# Fitting a nanobody to an ArsR-type protein

How do you grip a surface where acidic side chains sit alongside greasy ones? Covering a leucine is usually favorable, but covering a carboxylate strips away water that something must replace. That is the problem at this site on a bacterial HTH arsR-type domain-containing protein.

Target sequence: MPELDPIIHAPNRLRICAMLATSAELDFRLLKAQLDVSDSVLSKQLKALEDANYIEAKKRSYNGRPRTWVSLTDLGQLAFNNHVAALKSIINND

Starting nanobody: QVQLQESGGGLVQAGGSLRLSCAASGTILSKKNVGWYRQAPGKEREFVATILADGYAVYADSVKGRFTISRDNAKNTVYLQMNSLKPEDTAVYYCAVYARGRELPDYWGQGTQVTVSS

This is the structural model for those sequences.
Amino acid sequence: MPELDPIIHAPNRLRICAMLATSAELDFRLLKAQLDVSDSVLSKQLKALEDANYIEAKKRSYNGRPRTWVSLTDLGQLAFNNHVAALKSIINND
Amino acid sequence: QVQLQESGGGLVQAGGSLRLSCAASGTILSKKNVGWYRQAPGKEREFVATILADGYAVYADSVKGRFTISRDNAKNTVYLQMNSLKPEDTAVYYCAVYARGRELPDYWGQGTQVTVSS
């Protein structure tokens, strides 16, 4: 039985990883808007991913305003790909 | 001052096994994400495996099913059990420790040579 990633296998964290897998970087405000959650809920999800070294968060200026930008690390991308493969295996028959 | 010391490398025939150890001082490995990386001559350093603080392990595709990362908290040591070794596994193997939220590990050992003869 393929093992599911316990960090990624949560509704909001799965959605965060999926969004980041298709984009180089996403800012905190976009993630919050897409997930439709509070700042504190999103921050907790990102903290769990950061603790696993699956994401990196950087502060950068955008039009003179500080923004937090989030991206998958190489480890995070690999872990997400493995998790998707495990889900496909479960769904398809196993 | 974090110090990491790898051991257990050597020369082994293809199909053989080796167990690498990474002993640490100045940090508690059971509370850290700990990785193994390797670098063959003339190639870029590549990811091998990571064990997360909670015990979950992530492996590179090239080593899945052959390598197992584990932790002995009493000895403050992380292991890499390498089975079914191939000449392509020949490299210097590095133990490394992540700081939170970083792309790459912040602390690295000196490395241990693994040579797999055909």
């Amino acid at each position: 039985m393929p093992e599911l990633d316990p960090i990624i296998h949560a509704p909001n964290r799965l959605r965060i990883c999926a969004m980041l897998a298709t984009s180089a970087e996403l800012d905190f405000r976009l993630l919050k808007a897409q997930l439709d959650v509070s700042d504190s809920v999103l921050s907790k999800q990102l903290k769990a991913l950061e603790d696993a070294n699956y994401i990196e968060a950087k502060k950068r200026s955008y039009n003179g305003r500080p923004r937090t930008w989030v991206s998958l690390t190489d480890l995070g991308q690999l872990a997400f790909n493995n998790h998707v493969a495990a889900l496909k295996s479960i769904i398809n028959n196993d | 001052q974090v110090q990491l010391q790898e051991s257990g490398g050597g020369l082994v025939q293809a199909g053989g096994s080796l167990r690498l150890s990474c002993a640490a001082s100045g940090t508690i490995l059971s509370k850290k994400n700990v990785g193994w990386y390797r670098q063959a001559p003339g190639k870029e350093r590549e990811f091998v495996a990571t064990i997360l603080a909670d015990g979950y392990a992530v492996y590179a595709d090239s080593v899945k099913g052959r390598f197992t990362i584990s932790r002995d908290n009493a000895k403050n040591t992380v292991y890499l059990q390498m089975n079914s070794l191939k000449p392509e596994d020949t490299a210097v193997y590095y133990c490394a420790v992540y700081a939170r939220g970083r792309e790459l590990p912040d602390y690295w050992g000196q490395g241990t040579q693994v040579t797999v003869s055909s």

All structures and outcomes here are computed, and none has been confirmed by experiment. Numbering runs sequentially along each chain, without an antibody numbering scheme. Each step changes the template, the best design so far, and only improvements are carried forward.

## The CDR loops and their acidic neighbors

Step 1. The binder's Arg100, in CDR3, forms salt bridges with target Glu50 and Asp51. What happens to binding with R100P?

Prediction: Binding probably deteriorates sharply. Proline only grazes this target helix. The lost contacts may matter, as may the constraint that proline's ring puts on the loop.

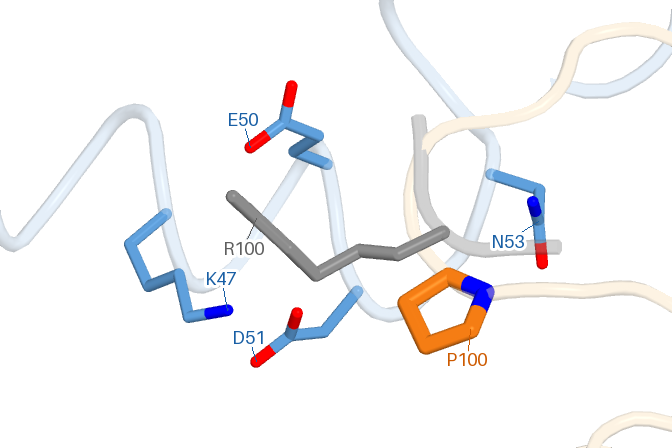
R100P near target Glu50 and Asp51, with the old side chain gray, the new one orange and target residues blue. The close-ups each come from a single predicted structure, whose polar contacts are dashed; only those that persist from model to model count as bonds in the text.

Step 2. In CDR2, Tyr56 rests against target Glu3, Asp5 and Pro6. Where does Y56K belong: stronger binder, weaker binder or no change?

Prediction: A much weaker binder. Lysine keeps only the Asp5 contact. Despite the nearby acids, a flexible positive chain seems a poor substitute for a broad ring.

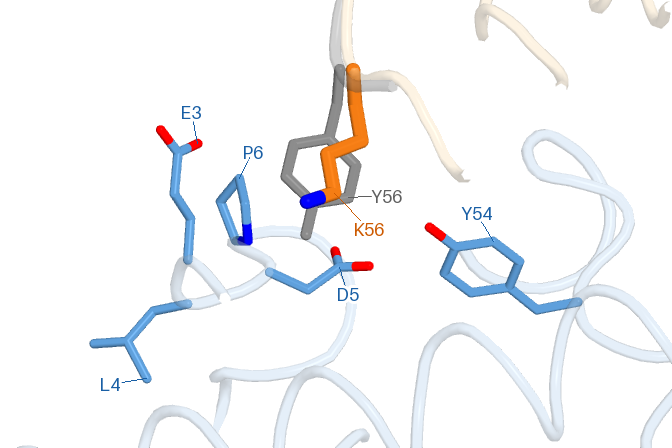
Y56K beside target Glu3, Asp5 and Pro6.

Step 3. The binder's Ala99 hydrogen-bonds through its backbone to target Asn53. Does the A99H variant bind more tightly than the template?

Prediction: No, binding is essentially unchanged. Histidine keeps the same bond, which needs no particular side chain.

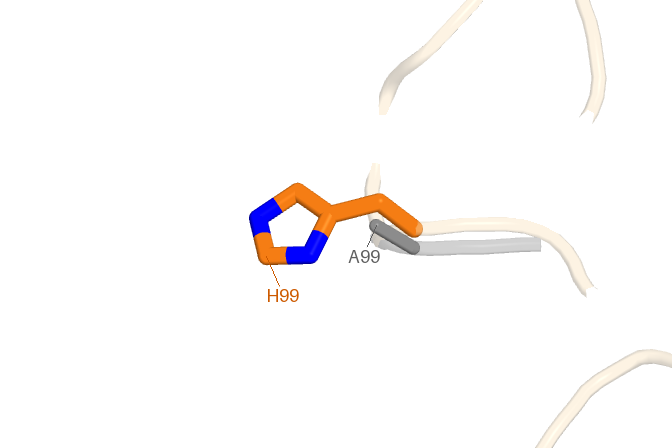
A99H, with no target residue close enough to draw.

Step 4. The binder's Glu103 touches target Thr73 and bonds to the Asp74 backbone, close to the negative charges of Glu56 and Asp74. Is E103R neutral?

Prediction: No, it's beneficial, and E103R joins the template. Arginine keeps the Thr73 contact, forms a salt bridge with Glu56, and hydrogen-bonds to target Ser71 and the Leu72 backbone. Relief of charge repulsion and the new bonds could both contribute.

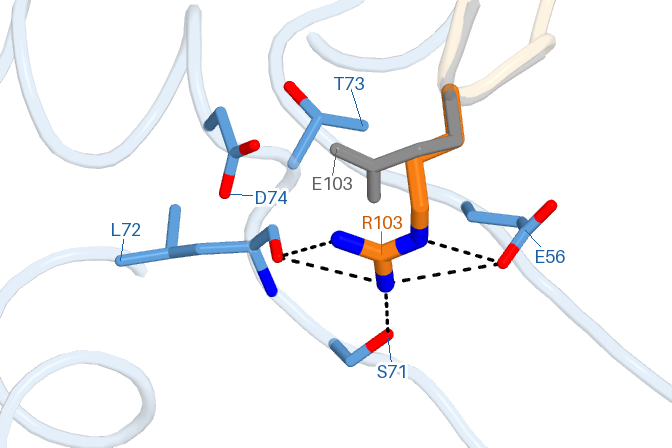
E103R among target Glu56, Ser71, Leu72, Thr73 and Asp74.

Step 5. The binder's Tyr59 grazes target Leu78 and Asn82, while its Arg100 and Arg103 both form salt bridges. What happens with Y59I, R100Y and R103K together?

Prediction: Binding probably deteriorates. Ile59 remains peripheral, Tyr100 hydrogen-bonds to target Glu50, and Lys103 simply rests against target Glu56 and Thr73. The missing salt bridges are a plausible cause, but no single change can be blamed.

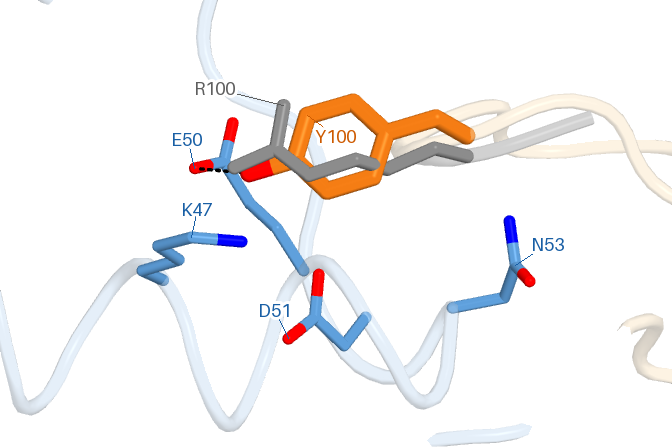
R100Y beside target Lys47, Glu50 and Asp51.

Step 6. The binder's Asp54 skims target Pro6 and Ile7, its Tyr98 touches target Asn53, and its Arg103 pairs with target Glu56. Do D54A, Y98R and R103L give a stronger binder, a weaker one or no change?

Prediction: A much weaker binder. Ala54 has no steady contact, and Arg98 still touches Asn53. Leu103 packs without polar bonds, and the binder's Arg100 loses its bridge to target Glu50. These polar losses may add up.

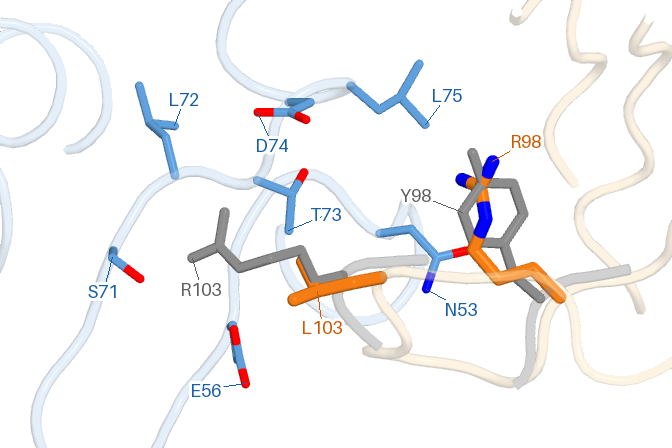
R103L and Y98R near target Asn53, Glu56 and Thr73.

Step 7. The binder's Asp54 and Tyr56 lie by the target's N-terminal loop, and its Ala99 backbone bonds to target Asn53. Does a variant with D54N, Y56F and A99L bind more tightly?

Prediction: Yes, and all three changes enter the template. Phe56 contacts target Leu4 in place of Glu3, keeping Asp5 and Pro6, while Asn54 and Leu99 behave like their predecessors. The binder's Asn33 gains a bond to the target's Ala52 backbone, and its Arg103 now also packs against target Glu56. A greasier ring or one less negative charge may help, though neither is tested alone.

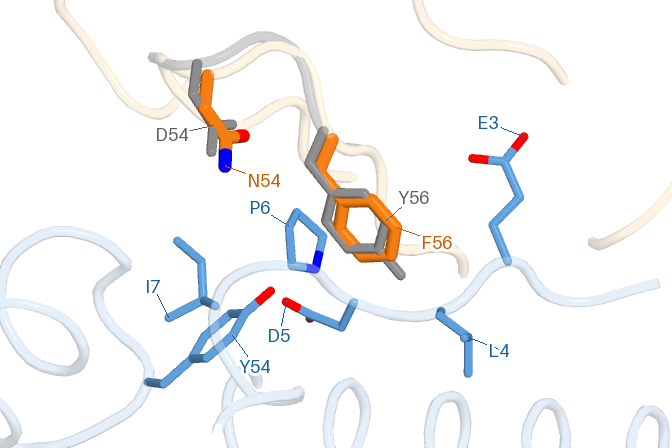
Y56F and D54N beside target Leu4, Asp5, Pro6 and Ile7.

## CDR3 and the target's Leu75 helix

Step 8. The binder's Thr50 touches target Leu75, its Arg102 backbone bonds to target Asn53, and its Arg103 bonds to target Glu56, Ser71 and Leu72. Is combining T50S, R102K and R103F neutral?

Prediction: No, it's strongly detrimental. Ser50 hardly reaches Leu75, while Lys102 keeps the backbone bond. Phe103 lies against target Glu56, Thr73 and Asp74. Covering acids without bonding to them is probably costly, and the lost packing may be too.

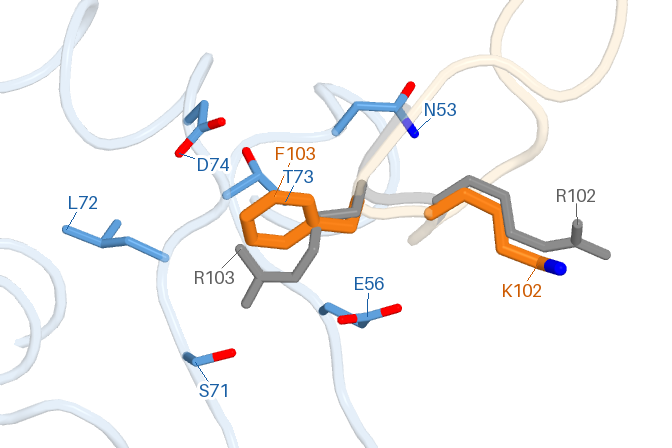
R103F and R102K near target Asn53, Glu56, Thr73 and Asp74.

Step 9. In the current template, Arg100 touches target Glu50 and Asp51 without salt bridges, near the target's positive Lys47. What happens with R100K?

Prediction: Binding probably stays level. Lysine forms a salt bridge with Asp51 but leaves Glu50 and remains near Lys47, apparently an even trade.

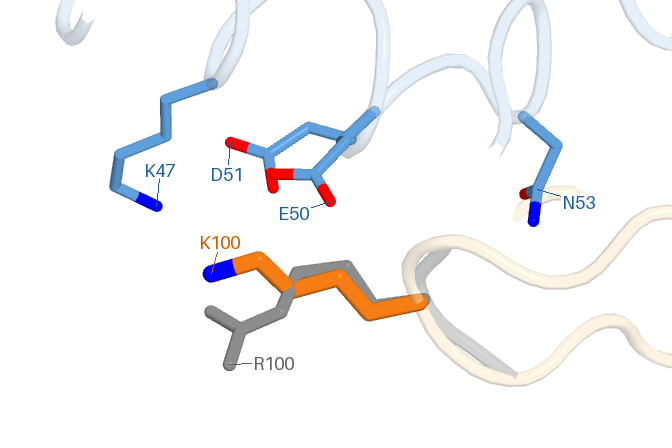
R100K beside target Lys47, Glu50 and Asp51.

Step 10. The binder's Arg102 meets target Asn53 through a backbone hydrogen bond. Is the R102S variant stronger, weaker or unchanged?

Prediction: No change. Serine preserves the bond, suggesting that arginine's length and charge add little here.

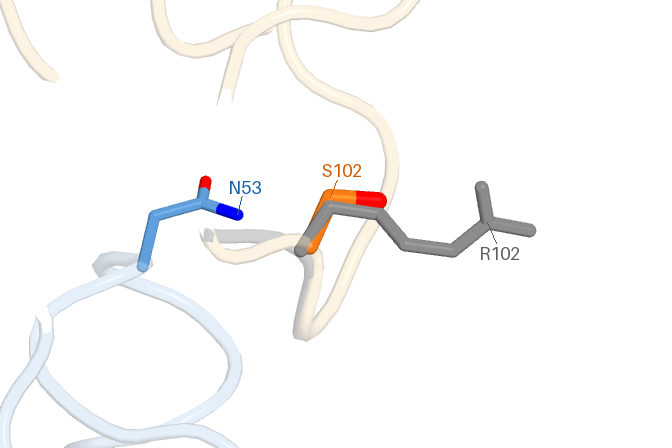
R102S beside target Asn53.

Step 11. The binder's Tyr59 lightly brushes target Leu78 and Asn82. Does Y59L tighten binding?

Prediction: No, binding is about the same. Leucine makes equally faint contact, as might be expected at the rim of an interface.

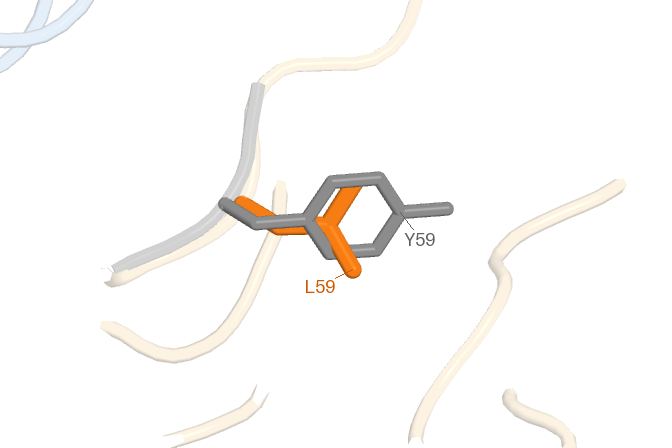
Y59L, with no target residue near enough to show.

Step 12. The binder's Arg100 lies against target Glu50 and Asp51, with Lys47 nearby. Is R100I neutral?

Prediction: Yes, neutral. Isoleucine touches Glu50 and has no charge to repel Lys47. Positive charge seems dispensable in this template, which points toward backbone constraint as proline's problem in step 1.

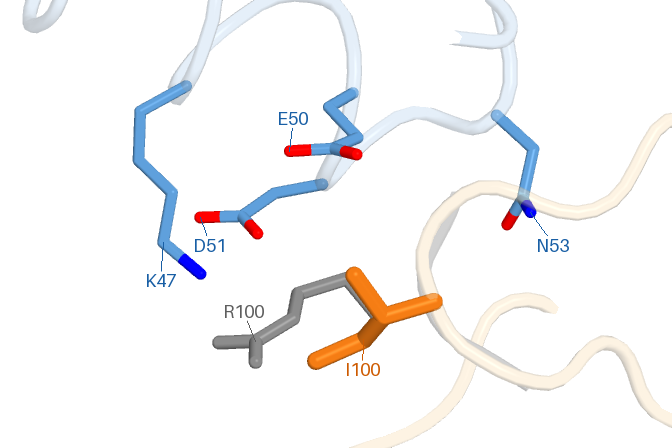
R100I near target Lys47, Glu50 and Asp51.

Step 13. The binder's Val58 nestles against target Leu75, Leu78 and Ala79, while its Arg100 and Arg103 meet the target's acids. What happens with V58Y, R100Q and R103T?

Prediction: Binding probably deteriorates severely. The complex cannot be placed reliably, so no contacts explain the result. Tyrosine might be too large for valine's spot, but that is conjecture.

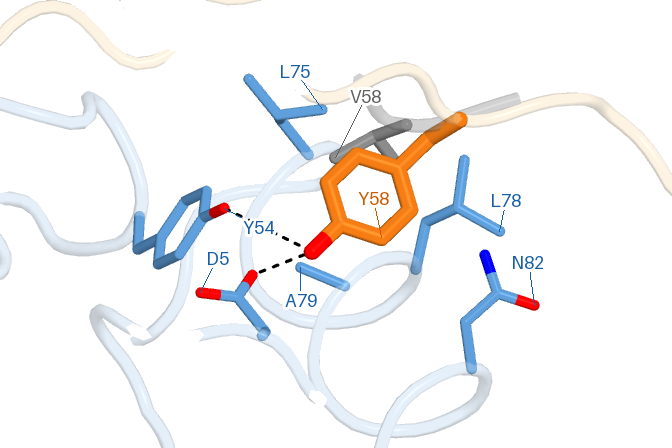
V58Y with target Tyr54, Leu75, Leu78 and Ala79.

Step 14. The binder's Arg103 bridges to target Glu56 and bonds to Ser71 and Leu72. Which bin fits R103N: stronger, weaker or no change?

Prediction: No change. Asparagine touches target Glu56 and Thr73, bonds to Glu56 through its own backbone, and hydrogen-bonds to target Asp74. A neutral polar group apparently suffices, so step 4 may owe much to removing glutamate.

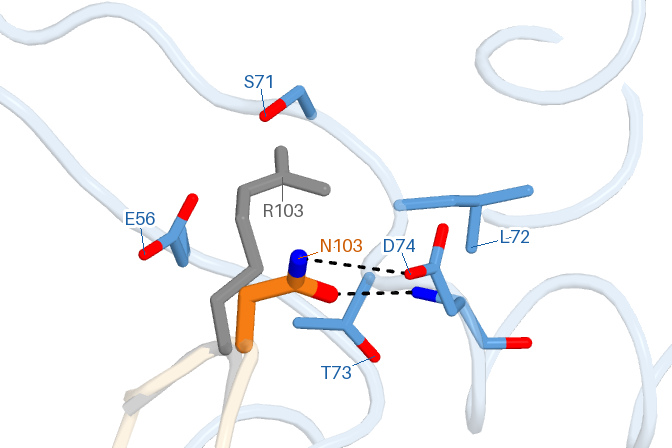
R103N among target Glu56, Thr73 and Asp74.

## The binder's flanks and the target's N-terminal loop

Step 15. The binder's Ile28, Leu104 and Asp106 have no lasting contact with the target. Are I28D, L104N and D106S neutral together?

Prediction: Yes, neutral. The replacements make no steady contact either. The binder's Arg103 loses its packing against target Glu56, at no evident cost.

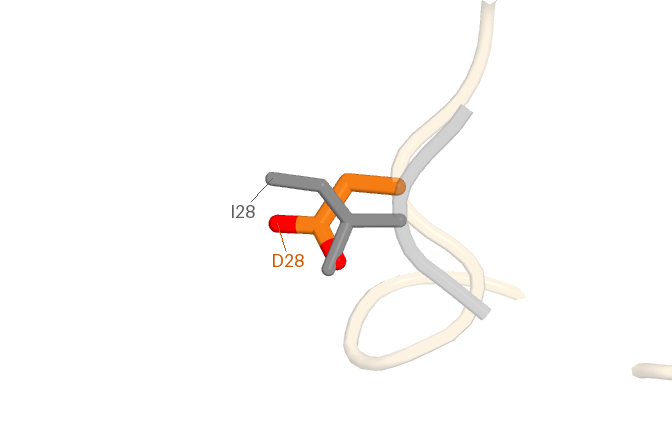
I28D, with no target residue within drawing range.

Step 16. The binder's Phe56 covers target Leu4, Asp5 and Pro6. Does the F56R variant bind more tightly?

Prediction: No, binding is weaker. Arginine touches Asp5 and Pro6, adding a salt bridge to Asp5 and a bond to the Leu4 backbone. However, the binder's Val58 and Arg103 lose packing against target Ala79 and Glu56, respectively. The new bonds apparently cannot replace the ring's fit.

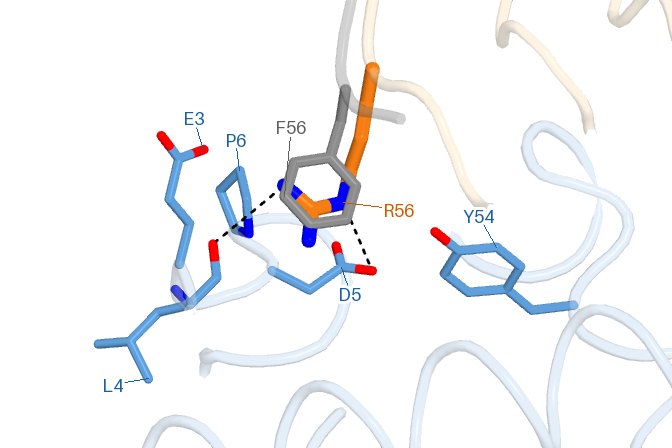
F56R beside target Leu4, Asp5 and Pro6.

Step 17. The binder's Phe56 covers the target's N-terminal loop, its Tyr98 touches target Asn53 and Leu75, and its Arg100 meets target Glu50 and Asp51. What happens with F56Y, Y98V and R100K?

Prediction: Binding probably deteriorates. Tyr56 trades target Leu4 for Glu3, Val98 loses Leu75, and Lys100 touches only Asp51. The binder's Asn33 and Val58 also lose target Ala52 and Ala79, respectively. Since R100K alone is neutral, suspicion falls on the other two changes.

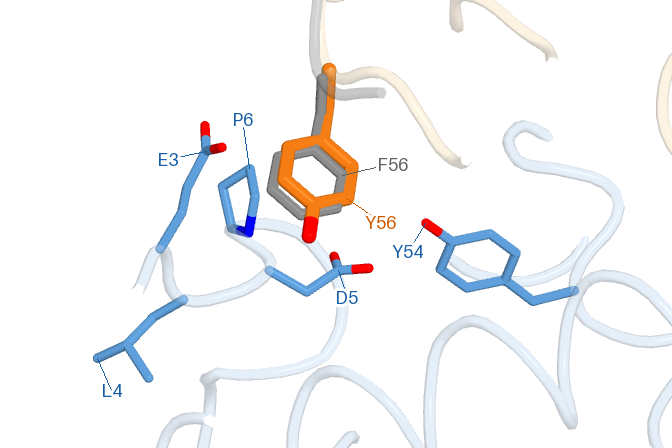
F56Y beside target Glu3, Leu4, Asp5 and Pro6.

Step 18. The binder's Thr50 and Val58 touch the target's Leu75 helix, and its Phe56 spans target Leu4 to Pro6. Do T50I, F56S and V58N make it stronger, weaker or no different?

Prediction: Much weaker. Ile50 retains Leu75, but Ser56 scarcely reaches Pro6, and Asn58 gives up the helix for a hydrogen bond to target Tyr54. The binder's Asn33 again loses target Ala52. Losing nonpolar packing in both places is the likely cause.

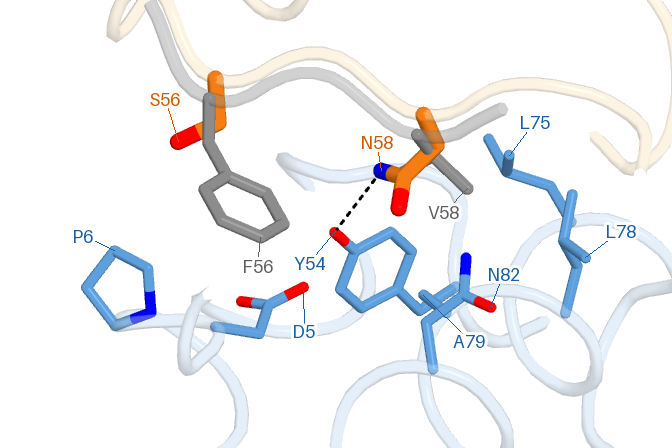
V58N and F56S near target Pro6, Tyr54, Leu75 and Leu78.

Step 19. The binder's Phe56 lies over target Leu4 to Pro6, its Tyr59 skims target Leu78 and Asn82, and its Gly101 bonds backbone to backbone with target Glu50. Do F56V, Y59W and G101T tighten binding?

Prediction: No, binding is far weaker. Val56 reaches only Pro6, and Trp59 stays peripheral. The Thr101 backbone bonds to target Asn53 instead of Glu50, while the binder's Leu99 and Asn33 lose their bonds to target Asn53 and Ala52, respectively. Both the missing ring and a rearranged CDR3 could contribute.

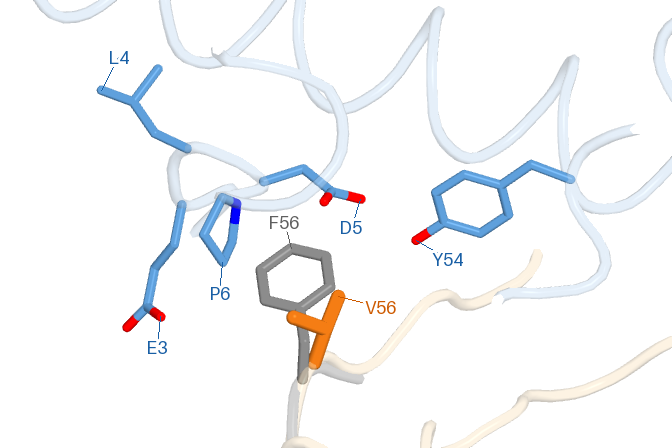
F56V beside target Leu4, Asp5 and Pro6.

## The whole interface

The best design comes from step 7 and carries D54N, Y56F, A99L and E103R. It is predicted to bind better than the starting nanobody, with a confidently modelled interface.

Final sequence: QVQLQESGGGLVQAGGSLRLSCAASGTILSKKNVGWYRQAPGKEREFVATILANGFAVYADSVKGRFTISRDNAKNTVYLQMNSLKPEDTAVYYCAVYLRGRRLPDYWGQGTQVTVSS

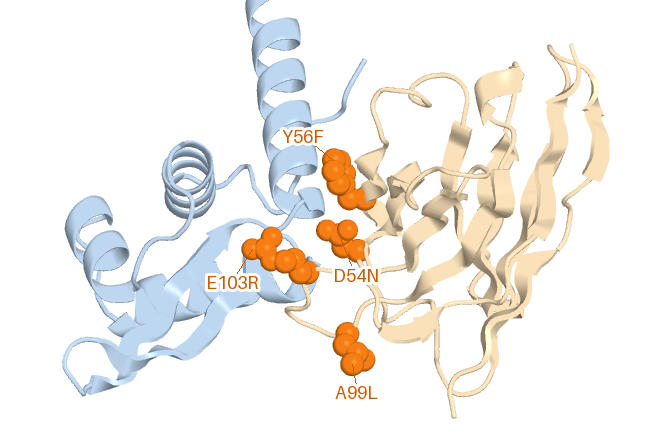
The final complex, with the target pale blue, the binder pale orange and side chains that differ from the start as orange spheres.

The predictions favor an aromatic ring at binder position 56, against target Leu4 to Pro6. The best design uses phenylalanine, and every variant with a charged or small residue there fares worse. The binder's Phe47, Thr50, Val58 and Tyr98 cover the Leu75 helix, and its Leu52 meets target Ala52 and Tyr54. This packing looks worth keeping, including a compact nonpolar residue at 58, although none of these positions is tested alone.

At binder position 103, the predictions favor a hydrogen-bonding partner for the region around target Glu56 and Thr73. Arginine or asparagine serves, glutamate is best avoided, and greasy replacements appear only in losing combinations.

Around target Glu50 to Asn53, the modelled hydrogen bonds come from the binder's Asn33 and its backbone at 99, 101 and 102. Side chains at 99, 100 and 102 have some freedom, but the predictions argue against proline at 100 and, more tentatively, for keeping glycine at 101.